Antibody edits against a rickettsial DnaA N-terminal domain-containing protein

The target was a DnaA N-terminal domain-containing protein from Rickettsieae, possibly just one domain of it. The antibody's site was mostly helical, taking in the target's amino terminus and a mix of charged, polar and aromatic side chains.

Target sequence: MNLSKQLSSSSTWYKVRESLIKSDGQAIDKSWFSKLEVINEDSVNKKIFIKTKTEFEDSYIRENYLKDLESSFKAQGFSFELVKFSNFNKI

Starting antibody Fv: VH: QVQLQQSGPRLVRPSQTLSLTCAISGDSISSDDAEWSWIRQSPSRGLEWLGRTYLYETWYNDYAVSVKSRITVNPDTSRNQFTLQLNSVTPEDTALYYCARENLDYDAGPLNAFDYWGQGTLVTVSS VL: QSALTQPASVSGSPGQSITISCTGTSSEVGSLSLVNWYQQHPDKAPKVLLYEVSKRPSGVSSRFSGSKSGNTASLTISGLQAEDQADYHCSSLTRKGYIVFGGGTKLTVL

Folding the sequences together gives this model.
Amino acid sequence: MNLSKQLSSSSTWYKVRESLIKSDGQAIDKSWFSKLEVINEDSVNKKIFIKTKTEFEDSYIRENYLKDLESSFKAQGFSFELVKFSNFNKI
Amino acid sequence: QVQLQQSGPRLVRPSQTLSLTCAISGDSISSDDAEWSWIRQSPSRGLEWLGRTYLYETWYNDYAVSVKSRITVNPDTSRNQFTLQLNSVTPEDTALYYCARENLDYDAGPLNAFDYWGQGTLVTVSS
Amino acid sequence: QSALTQPASVSGSPGQSITISCTGTSSEVGSLSLVNWYQQHPDKAPKVLLYEVSKRPSGVSSRFSGSKSGNTASLTISGLQAEDQADYHCSSLTRKGYIVFGGGTKLTVL
């Protein structure tokens, strides 16, 4: 996958996506991580807010990949919040 | 209506390459919402997923660890088909081989399920 | 050996309910939230019976139901009928999105 067609290669999300592809593979990226949307980045507090398109995606990622996301973000010096699907409009 | 039609030799000698073809009608091999797998079945092993090919900007493959060193799955977009090649076969590779479509459209069908299967090809590996 | 374990066989009489289990580990097969069940009659390819643990495709009888608890998914067939005699396979994803199948369960209707 060539992420540079979608994302700036200097962005934190680009670097996190690269790490997740290496750890979880292309199929998982195609099915799940590629569908995540960065809705806000707090560069001062080093926190990135991401969301899914559907409630099922939200539940599945929380059940199976939350640790992978935490590890990949931590490696970049960031934390993240996967915004709950029911709370999307509060952002 | 999606149909998968298999073809290929049914008898293969030990140490040779097992080759099968799966022709797709009613869908495109390049669909973003599908991945294309080979699965085999034997009395001793049950159903065994072997590998897949799929388009994600470029073509990718995933192979089961048990066969990774011997397997190749290739798409042929011009003929809307994909192939299985399994090298260096032994009698333990004797099985009923299926191609199948894995659905990735969670809004329209059974997610990560094989919703369409080929007719099956019984391949015997024997001297 | 399989990451998903099923009983080799189950039997029941017409009208009874039976349950087939599918047990995995969370480290290999994830949360089992994408467990699928396939029904396979003799000399036929498998067909999707249930997906996402408990969802039924169009045309599948409500006599077939699914659930999960911990690392075990279950297929329950109520009101057992002769045509239910078949092999039943569970499947799930590994953490890398690879497919694993259970060993299969032969259901005999007595």

The structures were computed, and every shift in binding was likewise a prediction, not a measurement. Antibody residues carry H: for the heavy chain or L: for the light chain, and residues without a prefix belong to the target. Numbering runs sequentially along each chain.

In the starting model, the heavy chain gathered around target K30, with H:E35 forming a salt bridge to it, while CDR-H2 also reached M1 and N2. CDR-H3 and the light chain shared F56, and the light chain made polar contacts from E63 to D68. This design served as the first lead, and each mutant was built on the current lead and compared with it.

The first mutant carried H:Y56G in CDR-H2, and predicted affinity stayed about level. The tyrosine had rested against M1, D29 and K30 and hydrogen-bonded to D29, whereas glycine made no lasting contact. The surroundings adjusted: among other shifts, H:E35 traded its salt bridge with K30 for packing, the backbone of H:S31 gained a hydrogen bond to K30, and H:Y54 reached Q26. These gains may have offset the missing ring. The edit was not kept.

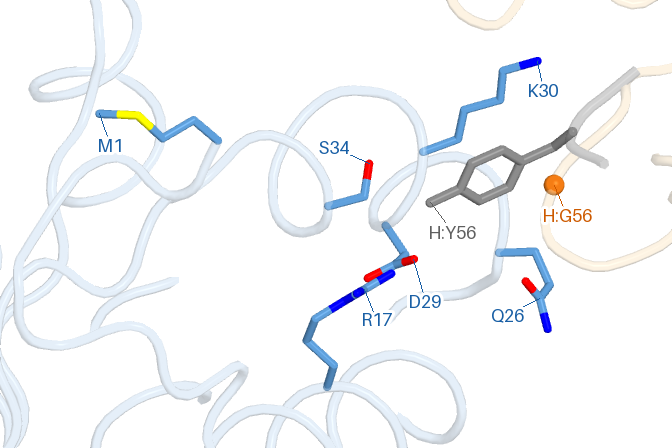
H:Y56G near target M1, D29 and K30, with the old side chain in gray, the new residue in orange and target residues in blue. Only one of the repeated predictions is pictured each time, with dashes for its possible hydrogen bonds; the text goes by what most predictions agree on, which may be fewer bonds.

With L:R95Y in CDR-L3, predicted affinity fell sharply. Arginine had formed a salt bridge with D68 and a hydrogen bond to the backbone of N64. Tyrosine lost both and lay against N64 and Y65, although its own backbone still bonded to Y65. The antibody also sat differently on the target, which suggested that the rigid ring was hard to accommodate in the original arrangement. The current lead retained arginine.

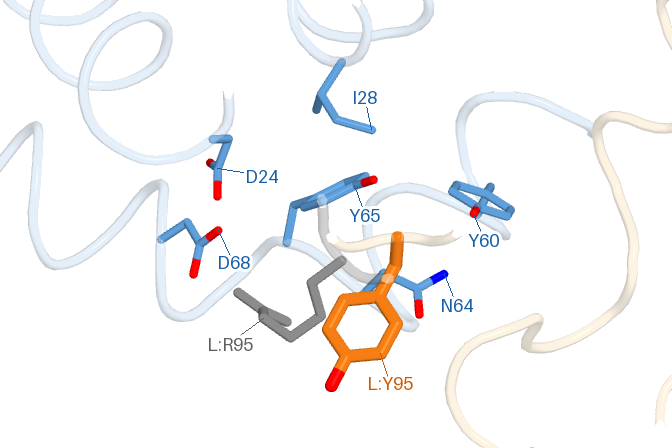
L:R95Y beside target N64, Y65 and D68.

L:G97P, in the same loop, lowered predicted affinity. Glycine had only grazed I28, while proline packed against both A27 and I28. However, the hydrogen bonds from L:S31 to N64, L:R95 to Y65 and L:K96 to S23 that involved backbone atoms were lost. Proline restricts backbone geometry, and it probably distorted the loop at a cost greater than the new packing could repay. Glycine stayed.

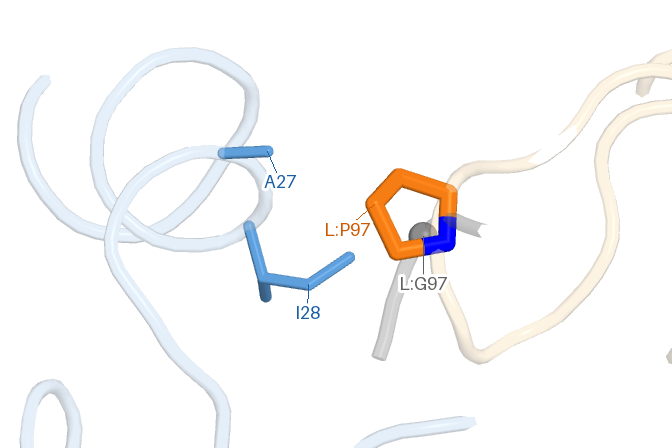
L:G97P with target A27 and I28.

The next edit, L:R95T, left predicted affinity essentially unchanged. Threonine kept the backbone hydrogen bond to Y65 but gave up arginine's links to N64 and D68. Elsewhere, the backbone of H:D32 bonded to K30, and L:S33 settled against F56. The D68 salt bridge therefore appeared dispensable, and tyrosine's penalty more likely came from its bulk and the altered binding geometry than from lost charge. Threonine was not adopted.

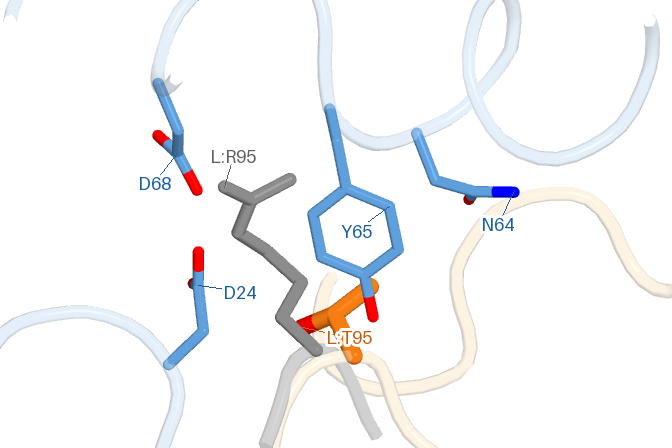
L:R95T beside target N64, Y65 and D68.

Back in CDR-H2, H:Y54H brought a fall in predicted affinity. Tyrosine had packed against A27 and K30 and hydrogen-bonded to the backbone of A27. Histidine replaced all of this with a hydrogen bond to K30. Its smaller, more polar ring apparently covered this helical surface less well, and the edit was dropped.

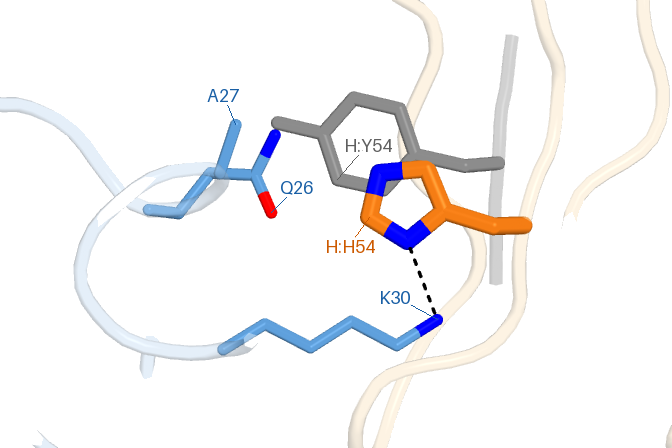
H:Y54H facing target Q26, A27 and K30.

At the same position, H:Y54F raised predicted affinity. Lacking the hydroxyl, phenylalanine lost the hydrogen bond to A27, but it held on to the packing against A27 and K30 and extended it to Q26. Taken with histidine, this suggested that nonpolar coverage mattered more here than hydrogen bonding. Even polar residues such as glutamine and lysine have hydrocarbon stems on which a ring can rest. This mutant became the current lead.

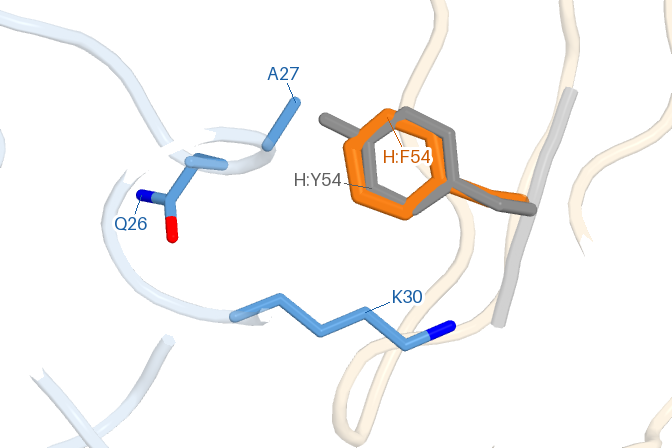
H:Y54F facing target Q26, A27 and K30.

When H:Y60N was made further along CDR-H2, predicted affinity fell. Tyrosine had spanned two parts of the target, hydrogen-bonding to the backbone of M1 while leaning on Q26. Asparagine retained only the Q26 contact, presumably being too short to reach M1. A new backbone hydrogen bond from H:A34 to K30 and packing of H:E57 against N2 did not make up the difference, so tyrosine remained.

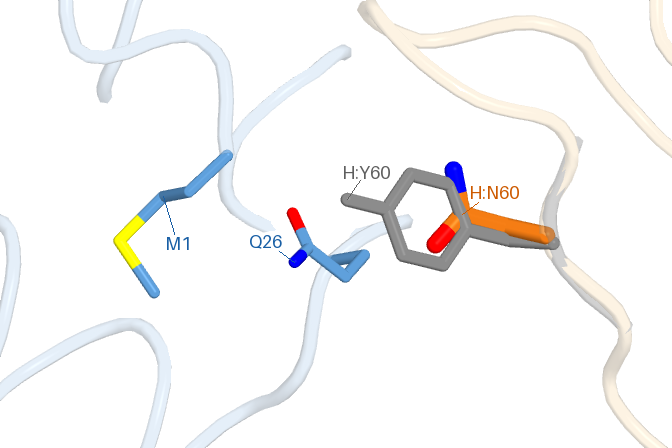
H:Y60N with target M1 and Q26.

H:E57D shortened an acidic side chain in that loop by one methylene group, and predicted affinity rose. Glutamate had packed against M1 and hydrogen-bonded to the backbone of N2. Aspartate preserved both interactions and added packing and a salt bridge with K5. Since the charge was the same, the benefit probably came from placing the carboxylate better relative to the lysine. The current lead now carried H:Y54F and H:E57D.

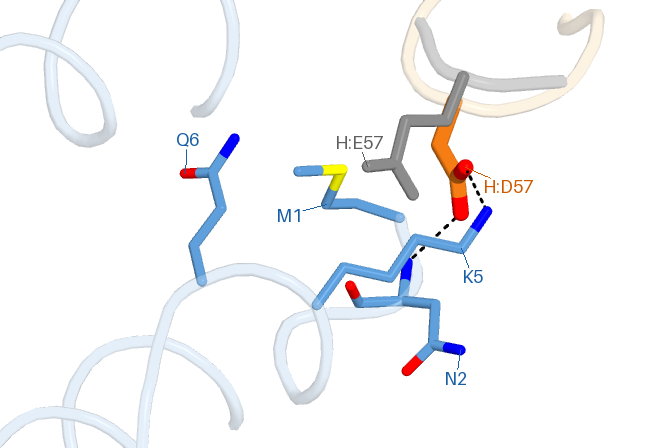
H:E57D near target M1, N2 and K5.

In CDR-H3, H:Y106S made little difference to predicted affinity. The tyrosine had lain against T54, and serine had no persistent contact with the target. That packing seemed to contribute little, a reminder that a contact visible in a model need not carry much energy. The current lead was unchanged.

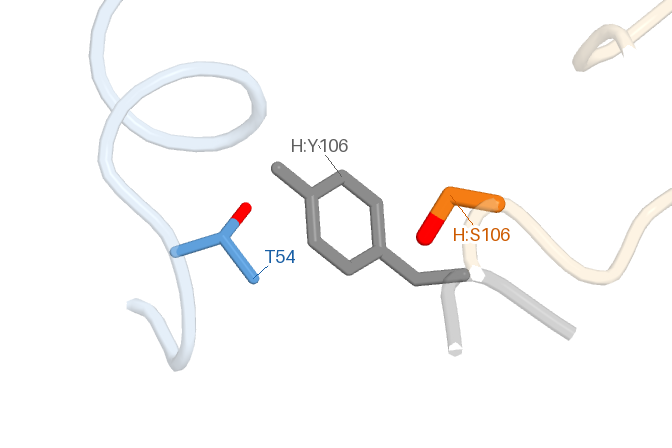
H:Y106S beside target T54.

The H:Y60T mutant showed a drop in predicted affinity. Threonine lost the hydrogen bond to M1 and only brushed Q26. Although new hydrogen bonds to K30, K35 and N64 appeared elsewhere, H:E35 lost its salt bridge with K30, H:Y56 its packing against M1, and H:D57 its packing against K5. As with asparagine, a short polar side chain seemed unable to replace tyrosine's reach, and the edit was set aside.

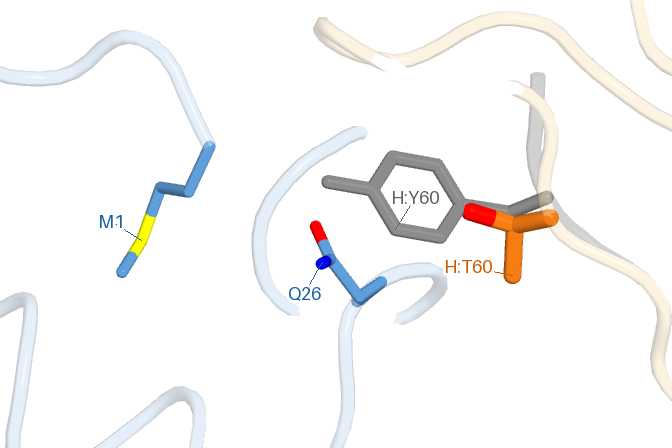
H:Y60T with target M1 and Q26.

After H:D107S in CDR-H3, predicted affinity held steady. Neither aspartate nor serine engaged the target consistently, so removing the charge had no evident partner to affect. The current lead kept aspartate.

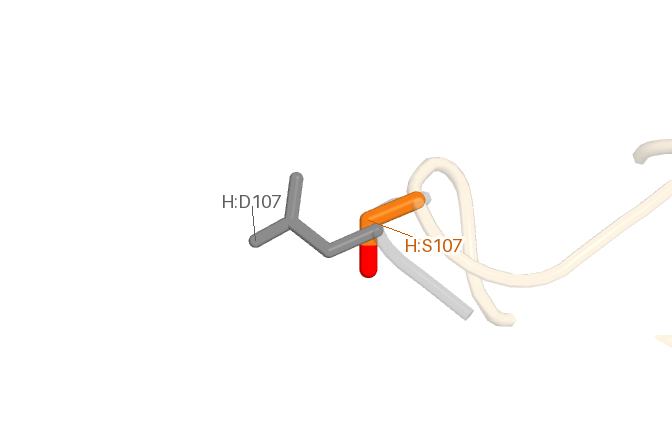
H:D107S, with no target residue close enough to be drawn.

H:S31D added a negative charge to CDR-H1, with no appreciable effect on predicted affinity. Serine had been in marginal contact with K30, and aspartate formed no stable contact at all. Placing an acid in the neighborhood of a lysine was not enough to produce a salt bridge, which also requires suitable distance and direction. The edit was not carried forward.

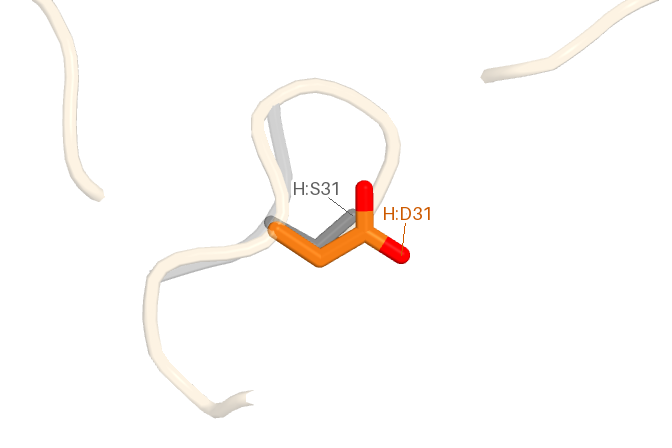
H:S31D, with no target residue near enough to appear.

With H:L104F in CDR-H3, predicted affinity again stayed about the same. Leucine had packed against K30, whereas phenylalanine lost that contact and merely skimmed target S31. The larger side chain found no snug fit, but other heavy-chain residues around K30 may have made the loss tolerable. Leucine was retained.

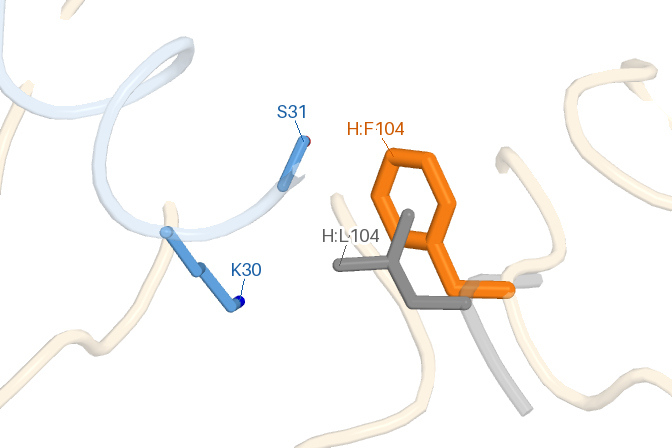
H:L104F near target K30 and S31.

H:N112H, also in CDR-H3, produced a rise in predicted affinity. Asparagine had made glancing contact with W32, and histidine made similarly light contact with both S31 and W32 of the target. The ring may have filled the space a little better, but the contacts did not really explain the gain. The edit joined H:Y54F and H:E57D in the current lead.

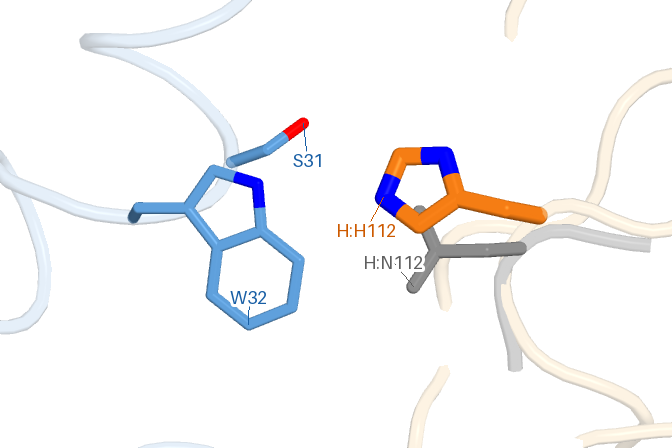
H:N112H next to target S31 and W32.

H:Y106S was then made on this new background, and predicted affinity hardly moved. Here tyrosine had packed against both T54 and F56, and serine maintained neither contact. H:H112 gained a hydrogen bond to target S31, which may have compensated in part, although the earlier neutral result already suggested that the ring was expendable. The current lead stood.

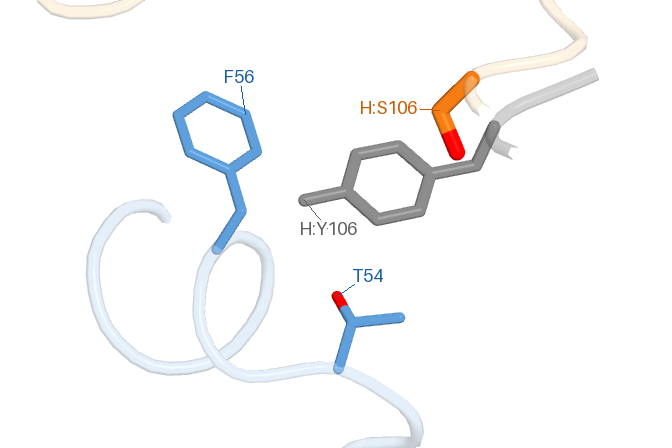
H:Y106S beside target T54 and F56.

H:D57I put a branched hydrophobic side chain into CDR-H2, and predicted affinity declined. Aspartate had packed against M1 and K5, bonded to the backbone of N2 and paired its charge with K5. Isoleucine had only faint contact with M1 and N2. It could supply neither the hydrogen bond that both acids had made nor aspartate's salt bridge, the likely reason for the decline. Aspartate was kept.

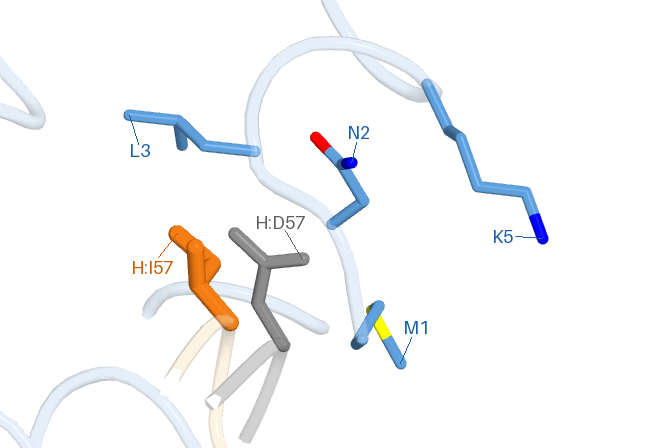
H:D57I near target M1, N2 and K5.

The best design of the series combined H:Y54F, H:E57D and H:N112H with the unchanged light chain. Its predicted affinity was far above that of the starting antibody, and its interface was modelled with confidence.

Final antibody Fv: VH: QVQLQQSGPRLVRPSQTLSLTCAISGDSISSDDAEWSWIRQSPSRGLEWLGRTFLYDTWYNDYAVSVKSRITVNPDTSRNQFTLQLNSVTPEDTALYYCARENLDYDAGPLHAFDYWGQGTLVTVSS VL: QSALTQPASVSGSPGQSITISCTGTSSEVGSLSLVNWYQQHPDKAPKVLLYEVSKRPSGVSSRFSGSKSGNTASLTISGLQAEDQADYHCSSLTRKGYIVFGGGTKLTVL

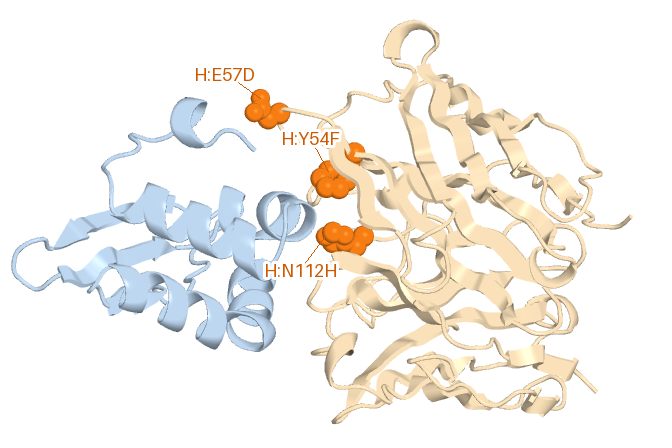
The whole final complex, with the target in pale blue, the antibody in pale orange and the side chains changed by H:Y54F, H:E57D and H:N112H as orange spheres.

Overall, the predictions favored a binder whose CDR-H2 fitted closely against the target's amino terminus and the helical stretch from Q26 to K30. That meant a nonpolar aromatic ring at H:54 over Q26, A27 and K30, a short acid at H:57 to reach N2 and K5, and tyrosine at H:60 to span M1 and Q26. Histidine was preferred to asparagine at H:112, for reasons that remained unclear. Around these positions, the final model kept H:E35 paired with K30, leucines at H:111 and L:34 against F56, and light-chain serines bonded to E63, though none of these was edited.

The predictions tolerated the individual edits tried at H:31, H:56, H:104, H:106 and H:107, and accepted either arginine or threonine at L:95. They disfavored histidine at H:54, a hydrophobic isoleucine at H:57, short polar side chains at H:60, proline in place of glycine at L:97 and, most strongly, a bulky tyrosine at L:95.